Student: The target is a DUF2185 domain-containing protein from the PVC group, possibly just one domain of it: MAIAPLKPDLPNPWPFDQPPNCAVFTTVHVMRQGKAITHIFHDEDDHGWQFHYPGAKTTSDLMIVALKEIYFHDPTVIEVADLLPGWKAVRSNVGAPWKREKNEPDSPQSTLSQS

The starting minibinder is: QSFYEILERRLKRAIRRLGLKESEEKVKEIIEAIREVLKERKIDPESEEFQGKIPDGMSFKLKDEEVVLLINR

In silico complex, binder last:
């Protein structure tokens, strides 16, 4: 049925190394409260992605969404879709430049670089 | 590695990256809650179709000892 309406368009080609329906972690601050995605992580071992705003107070602030939902919410994440596995990207807000650096071995201090 | 083992590792990473502290027991309770939701929906994340992917229109919110499904019906 070629005439049925299509779902909203995704970039073609899709720029991430994981499919649009890949499960990723984020926070309610990002998805429900209008906070910018300021910290993006791309993991070396499983190629997972995480999209965060610092401000979580409990695990109840976490969400798991499809990667395409991150893009629909904040299309500027494609600016770092080429982030290498094992790296993170940090910015102060939407519109600010991303700073890329290697992930640290699982250390809580490195994920909250905001003053 | 199973879907739930990968999810648990990624959850622990999220916890550390956000500066949270959480017990191993609470982490396993969260993973079990996700497993129960997937079971109730007849979703097998180990199948070829899912392999660590989220079914179309499905999202989860972790809320206390509960996982809330945030998707279109």
């Amino acid at each position: 049925m070629a005439i049925a309406p299509l779902k909203p368009d995704l970039p073609n080609p899709w720029p991430f190394d994981q499919p649009p329906n890949c499960a990723v972690f984020t926070t309610v601050h990002v998805m429900r409260q209008g906070k910018a995605i300021t910290h993006i992580f791309h993991d070396e071992d499983d190629h997972g992605w995480q999209f965060h705003y610092p401000g979580a107070k409990t695990t109840s602030d976490l969400m798991i969404v499809a990667l395409k939902e991150i893009y629909f919410h904040d299309p500027t994440v494609i600016e770092v879709a080429d982030l290498l596995p094992g790296w993170k990207a940090v910015r102060s807000n939407v519109g600010a430049p991303w700073k890329r650096e290697k992930n640290e071995p699982d250390s809580p201090q490195s994920t909250l670089s905001q003053s | 590695q199973s879907f739930y083992e990968i999810l648990e590792r990624r959850l622990k990473r999220a916890i550390r990256r956000l500066g949270l502290k959480e017990s191993e027991e609470k982490v396993k309770e969260i993973i079990e809650a996700i497993r129960e939701v997937l079971k109730e929906r007849k979703i097998d994340p180990e199948s070829e179709e899912f392999q660590g992917k989220i079914p179309d229109g499905m999202s989860f919110k972790l809320k206390d000892e509960e996982v809330v499904l945030l998707i279109n019906r």

Where do they meet?

Tutor: The binder's first helix crosses target F25, beside the target's acidic D43, D45 and D46. A binder strand pairs with target L62 and I64, and the preceding loop reaches target N21 and A23. All structures and outcomes here come from computational prediction, not laboratory measurement.

Student: With that design as the baseline, what do the binder edits R17I, G52V and I54E do?

Tutor: R17 forms a salt bridge with target D43, G52 grazes target A23, and I54 rests on target A23, I64 and V65. The mutant is expected to be a weaker binder. It shifts position, I17 loses the bridge while reaching target L112, and V52 and E54 hold no steady contact. Glutamate probably suits that nonpolar patch poorly.

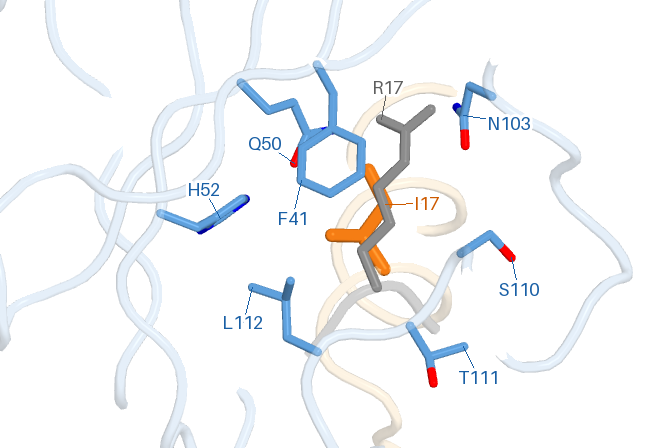
R17I is shown near target F41, Q50 and L112, with the old side chain gray, the new one orange and target residues blue. These views use one predicted model apiece and draw its polar contacts as dashes; the text goes by what most predictions agree on, which may be fewer bonds.

Student: What about R10Q, K53G and N72H?

Tutor: R10 lies on target F25 and pairs with target D46, K53 touches target P19 and N21, and N72 has no steady partner. These edits are predicted to boost binding, so the mutant becomes the baseline. Q10 hydrogen-bonds to target D43, D46 and Q50, while G53 and H72 offer little contact. An amide both donates and accepts hydrogen bonds, which may suit this polar cluster, though Q10 isn't tested alone.

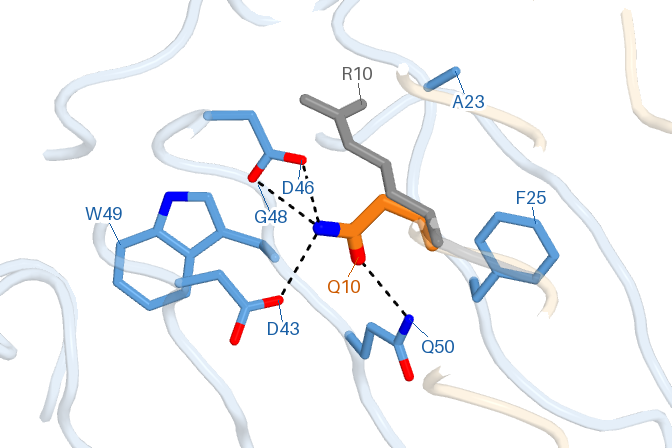
R10Q is shown among target F25, D43, D46 and Q50.

Student: And R16K with K63L?

Tutor: R16 makes a salt bridge to target D106, and K63 only brushes target S60. Predicted binding is about the same, so the baseline stays. K16 hydrogen-bonds to the backbone of target D106, perhaps an even trade, and L63 remains peripheral.

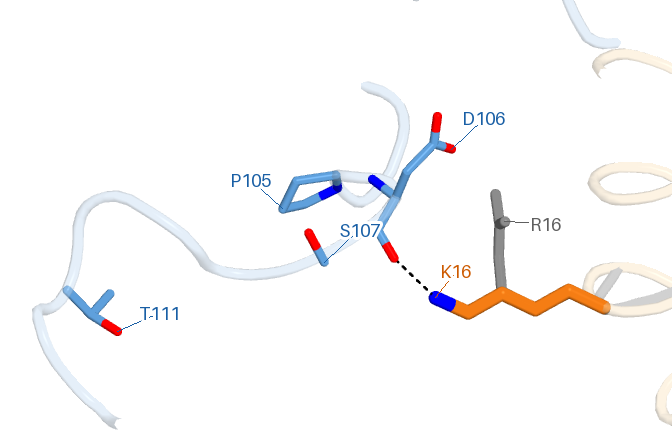
R16K appears beside target P105 and D106.

Student: How do R13H and I54L fare?

Tutor: R13 pairs with target D43, D45, D46 and D106, while I54 bonds to target N21 through its backbone and touches target V65 and A66. This mutant is predicted to bind more tightly and is the new baseline. H13 trades the salt bridges for a hydrogen bond to target D45. L54 keeps the old contacts and adds target A23, so leucine's fit may outweigh the lost charge.

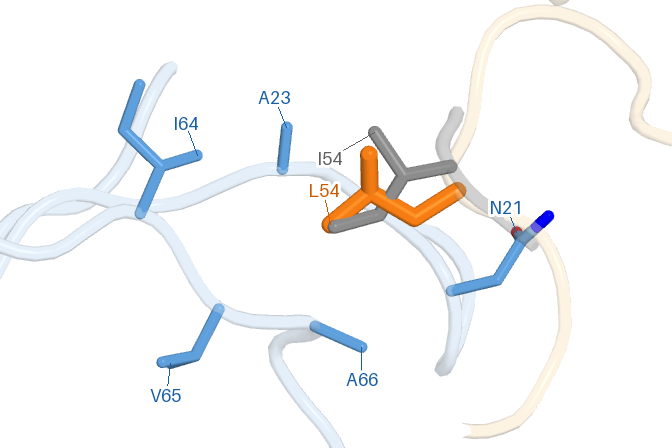
I54L is drawn with target N21, A23, V65 and A66.

Student: What happens with I6R and Q51R?

Tutor: I6 leans on target D46, and Q51 has no stable contact. The mutant is about as likely to bind, by the model, and isn't kept. R6 gains a salt bridge to target D46, but binder R9 loses its bridge to target D45, so the changes may cancel.

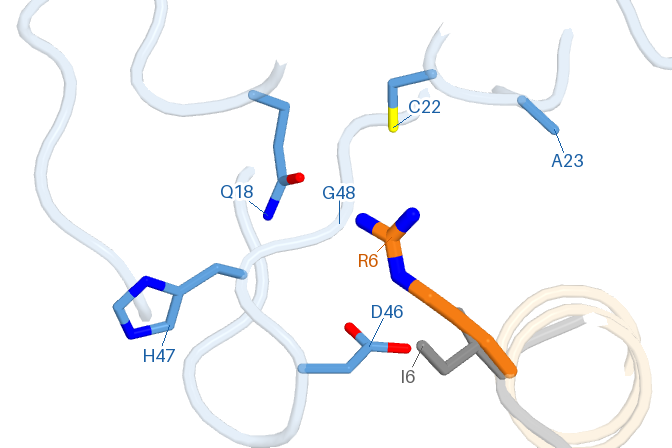
I6R is shown near target D46 and H47.

Student: Suppose the edits are Q10N, H13R and K61L?

Tutor: Q10 bonds to target D43, D46 and Q50, H13 bonds to target D45, and K61 contacts target V28, S60 and M63. Expected binding is essentially unchanged, and the baseline holds. R13 regains salt bridges, but the shorter N10 keeps only part of the hydrogen-bond network and L61 makes little contact. Gains plausibly offset losses.

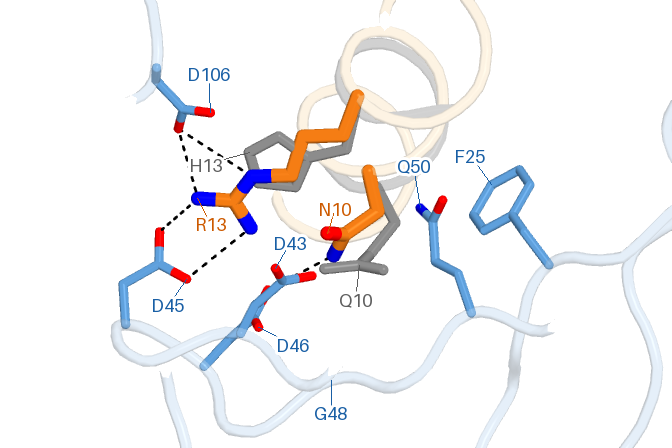
Q10N and H13R appear with target D43, D45, D46 and Q50.

Student: What of F3S and I15L?

Tutor: F3 sits against target A23, and I15 against target T59. The mutant is expected to be a much weaker binder. S3 loses contact, L15 hardly reaches the target, and the binder shifts, breaking some of Q10's hydrogen bonds. Either original side chain may help seat the helix.

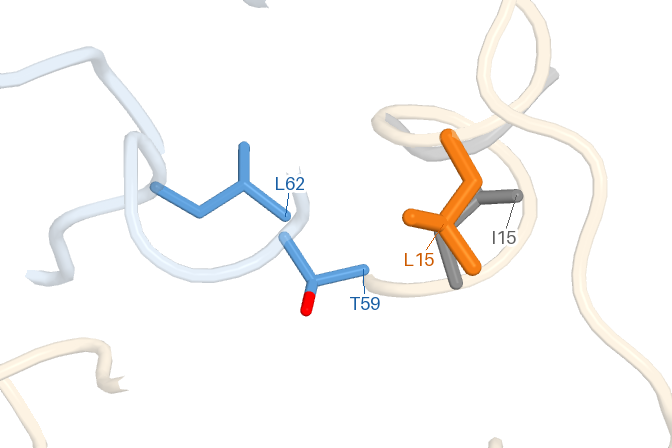
I15L is drawn beside target T59 and L62.

Student: And Q10R with S59I?

Tutor: Q10 has its network with target D43, D46 and Q50, and S59 rests on target V65. These edits are predicted to diminish binding greatly. In a shifted pose, R10 pairs with target D46 but lacks the bonds to target D43 and Q50, while I59 leaves target V65. Since the starting design accommodates arginine here, isoleucine's bulk may share the blame.

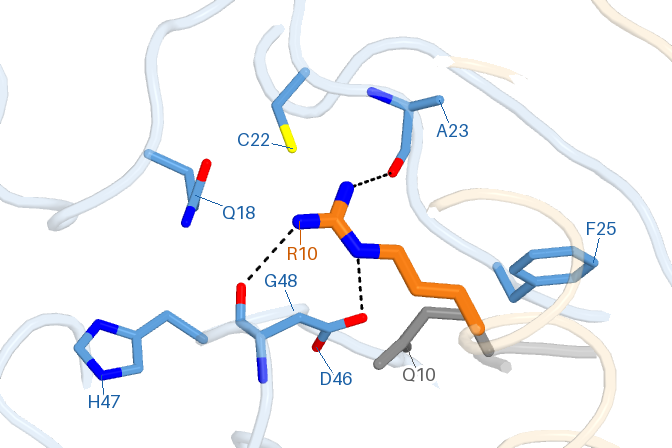
Q10R is shown with target A23, F25, D46 and G48.

Student: What do H13R, V37L and K63E give?

Tutor: H13 bonds to target D45, V37 has no steady target contact, and K63 skims target S60. The mutant is more likely to bind, by the model, and becomes the baseline. R13 bridges to target D43, D45, D46 and D106, while L37 and E63 add no contacts. Positive charge facing that acidic patch is a plausible cause, though the other edits could act indirectly.

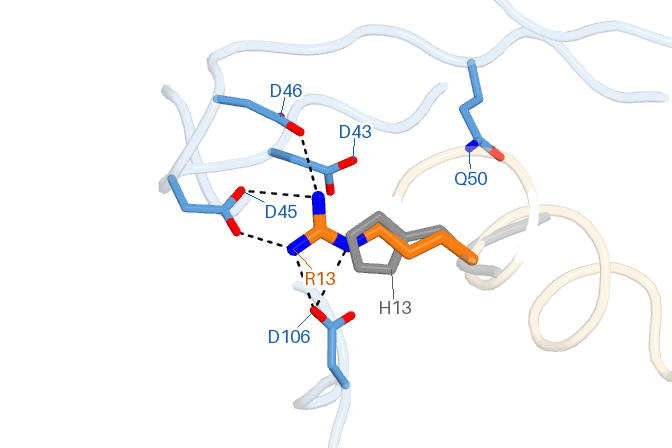
H13R appears among target D43, D45, D46 and D106.

Student: How about G53K, F60V and L62Q?

Tutor: G53 grazes target N21. Binder F60 and L62 meet target I64 and L62 respectively, through both backbone hydrogen bonds and side-chain packing. The mutant is predicted to bind far more weakly. K53 reaches target P19 and N21, but V60 and Q62 lose the strand pairing, suggesting that it depends on well-fitted hydrophobic side chains.

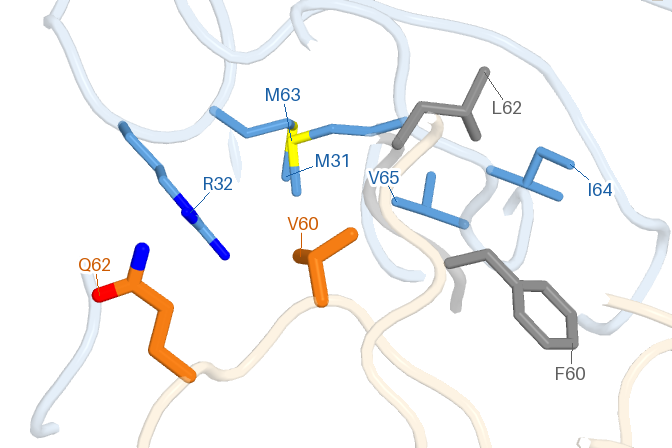
L62Q and F60V are shown near target M63 and I64, with the old binder overlaid on the new pose.

Student: What follows from L11S and L20V?

Tutor: L11 touches target F25, and L20 lies along target A56 through T59. This pair is predicted to diminish binding. Both new residues keep those partners, so their contacts don't explain the result. Smaller side chains may simply bury less surface.

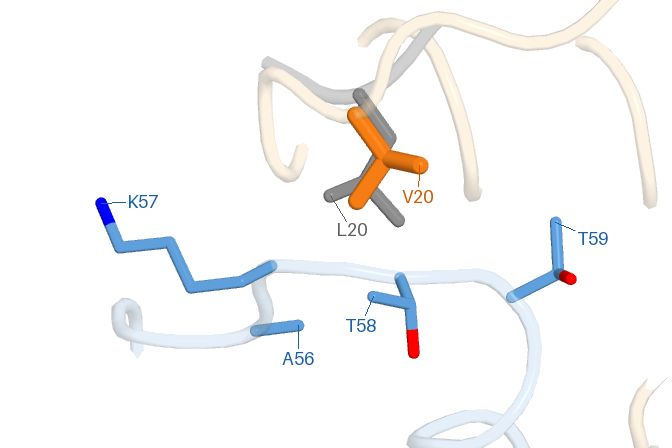
L20V is drawn against target A56, K57, T58 and T59.

Student: And F50Y, L54F and D64E?

Tutor: F50's backbone bonds to target N21, L54 nestles against target A23, V65 and A66, and D64 bonds to target S60. The mutant is less likely to bind, by the model. Y50 keeps its bond, F54 exchanges target A66 for I64, and E64 loses its side-chain bond. Binder F60 stops packing against target I64, perhaps crowded by the new ring at 54.

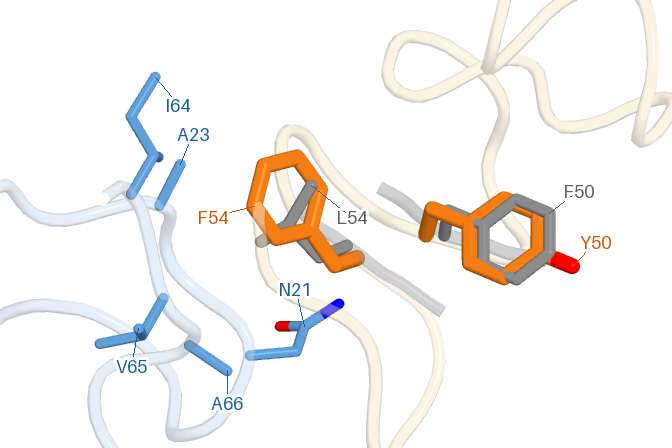
L54F and F50Y appear with target N21, A23, I64 and V65.

Student: Where do I15V, R17N and E22H lead?

Tutor: I15 and E22 both contact target T59, while R17 lies on target F41 and pairs with target D43. The result is expected to be a weaker binder. N17 still touches target F41 but has no salt bridge, and V15 and H22 scarcely reach target T59. Either loss could matter.

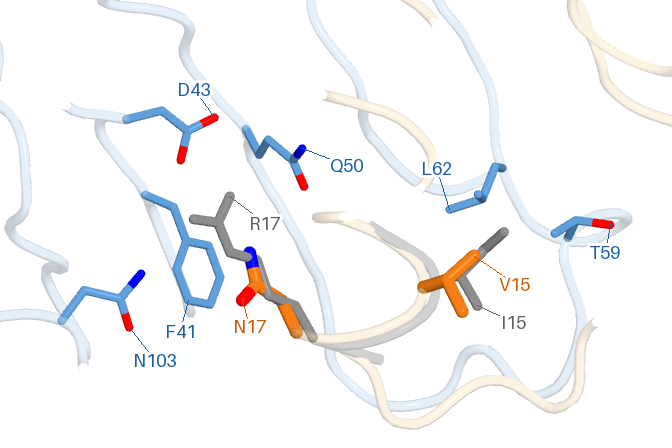
R17N and I15V are shown with target F41, D43 and T59.

Student: What if R16K comes with F60S?

Tutor: R16 pairs with target D106, and F60 holds target I64. This mutant is far less likely to bind, by the model. K16 only brushes target D106, and S60 loses both packing and backbone pairing. R16K made little difference in an earlier mutant, so removing the aromatic ring is the likelier cause.

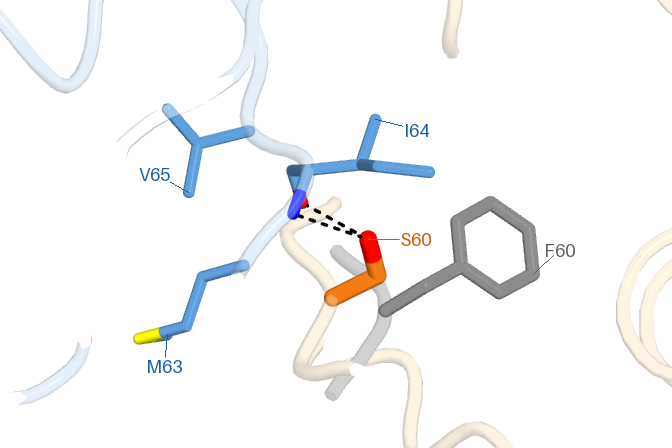
F60S is drawn beside target M63, I64 and V65.

Student: What about R16S, L18M and G53D?

Tutor: R16 bridges to target D106, L18 touches target H52 and A56, and G53 is just within reach of target N21. The mutant is predicted to bind more weakly. M18 adds target P54 and D53 meets target P19 and N21, but S16 loses its bridge, and binder L20 and E22 no longer pack against target T59. The added contacts apparently don't compensate.

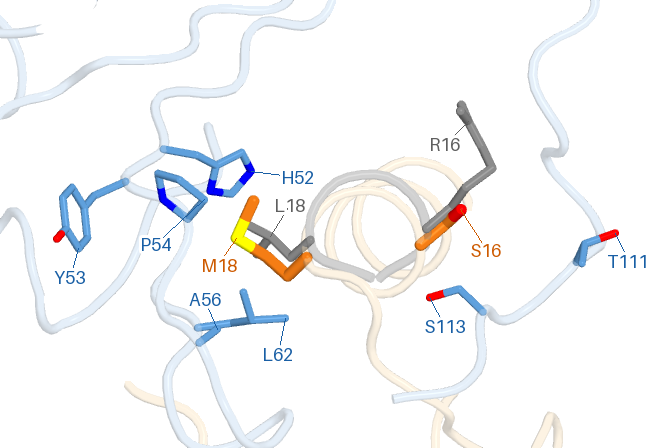
L18M and R16S appear with target H52, P54 and A56.

Student: How do L54R and L62M do?

Tutor: L54 covers target A23, V65 and A66, and binder L62 pairs with target L62. The edits are predicted to diminish binding sharply. The binder moves, leaving R54 faintly touching target H47 and M62 without a steady partner. As with glutamate earlier, charge at 54 seems unsuited to the nonpolar patch, though M62 may contribute.

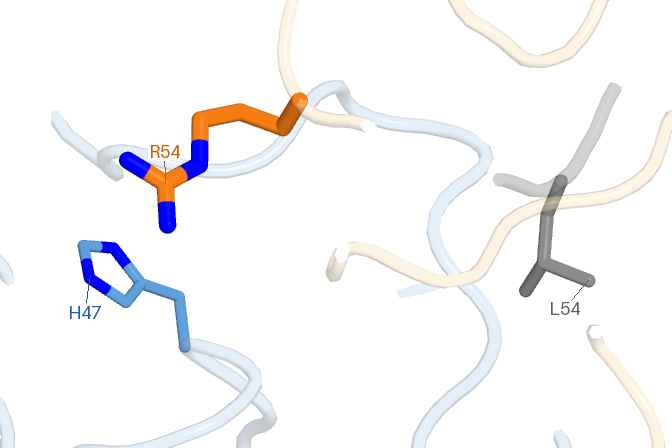
L54R is shown near target H47, with the old binder superimposed on the new pose.

Student: And Q10T with R13E?

Tutor: Q10 bonds to target D43, D46 and Q50, and R13 engages the target's acidic patch. The mutant is expected to be a weaker binder. T10 hydrogen-bonds only to target D46, and E13 puts negative charge beside target D43. Repulsion and a thinner network probably both count.

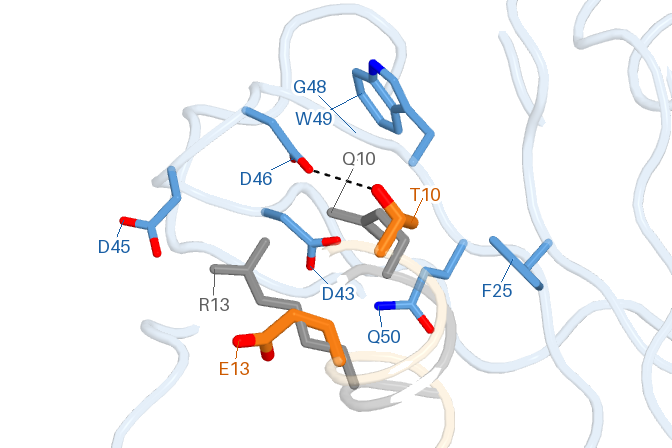
Q10T and R13E are drawn among target D43, D45, D46 and Q50.

Student: What comes of F50M, S59G and L62F?

Tutor: F50's backbone bonds to target N21, S59 touches target V65, and binder L62 pairs with target L62. This mutant is predicted to bind more weakly. M50 keeps its bond, while G59 loses packing. F62 spreads across target F25, T59, S60, L62 and I64 but gives up the backbone pairing, which may matter more than extra contact.

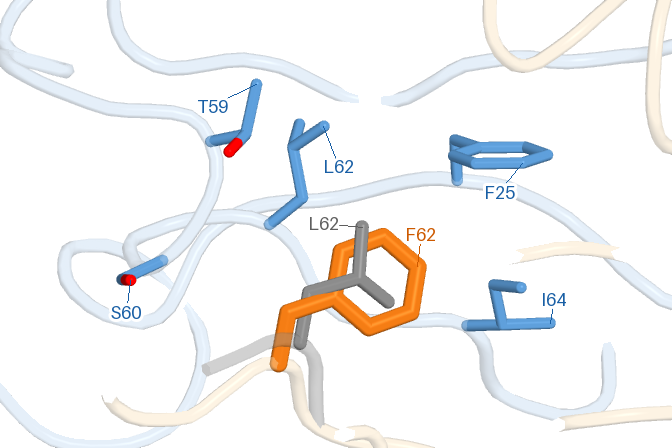
L62F appears against target F25, T59, L62 and I64.

Student: And K61Q with L62Y?

Tutor: K61 touches target V28 and bonds to the backbone of target S60, while binder L62 pairs with target L62. The mutant is less likely to bind, by the model. Q61 gains a hydrogen bond to target R32, but Y62 touches only target T59. Again, a ring at 62 seems to disrupt strand pairing.

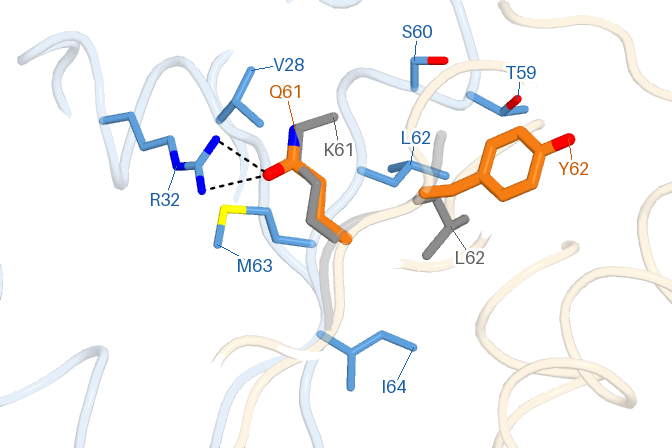
K61Q and L62Y are shown with target V28, R32, T59 and L62.

Student: Which design is best overall?

Tutor: It is the baseline carrying R10Q, V37L, K53G, I54L, K63E and N72H, with R13 restored. It has a confidently predicted interface and is expected to be a much stronger binder than the start. Its sequence is: QSFYEILERQLKRAIRRLGLKESEEKVKEIIEAIRELLKERKIDPESEEFQGGLPDGMSFKLEDEEVVLLIHR

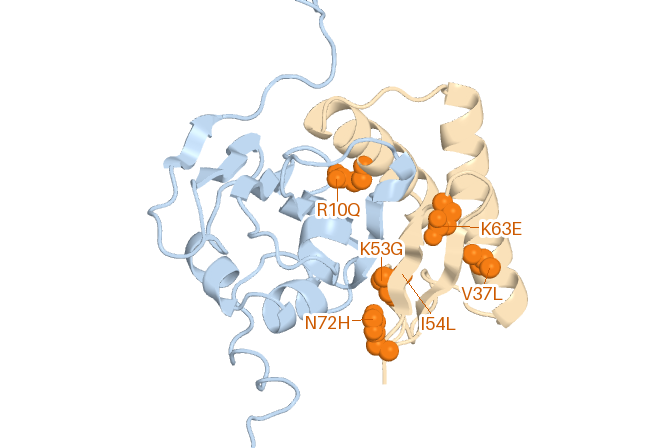
The final complex shows the target in pale blue and the binder in pale orange, with side chains that differ from the start as orange spheres.

Student: So what does this target want from a binder?

Tutor: The edits come in groups, so individual roles are inferred. On the binder's first helix, the predictions favor glutamine at 10 for hydrogen bonds to target D43, D46 and Q50, and arginines at 13 and 17 facing the acidic patch. Around them, they favor keeping hydrophobic F3, L11, I15 and L20.

In the binder's loop and strand, they favor leucine at 54 against target A23, V65 and A66, serine at 59, and phenylalanine at 60 with leucine at 62 to support backbone pairing. They disfavor negative charge at 13, either charge or a ring at 54, smaller residues at 60, and polar or aromatic replacements at 62.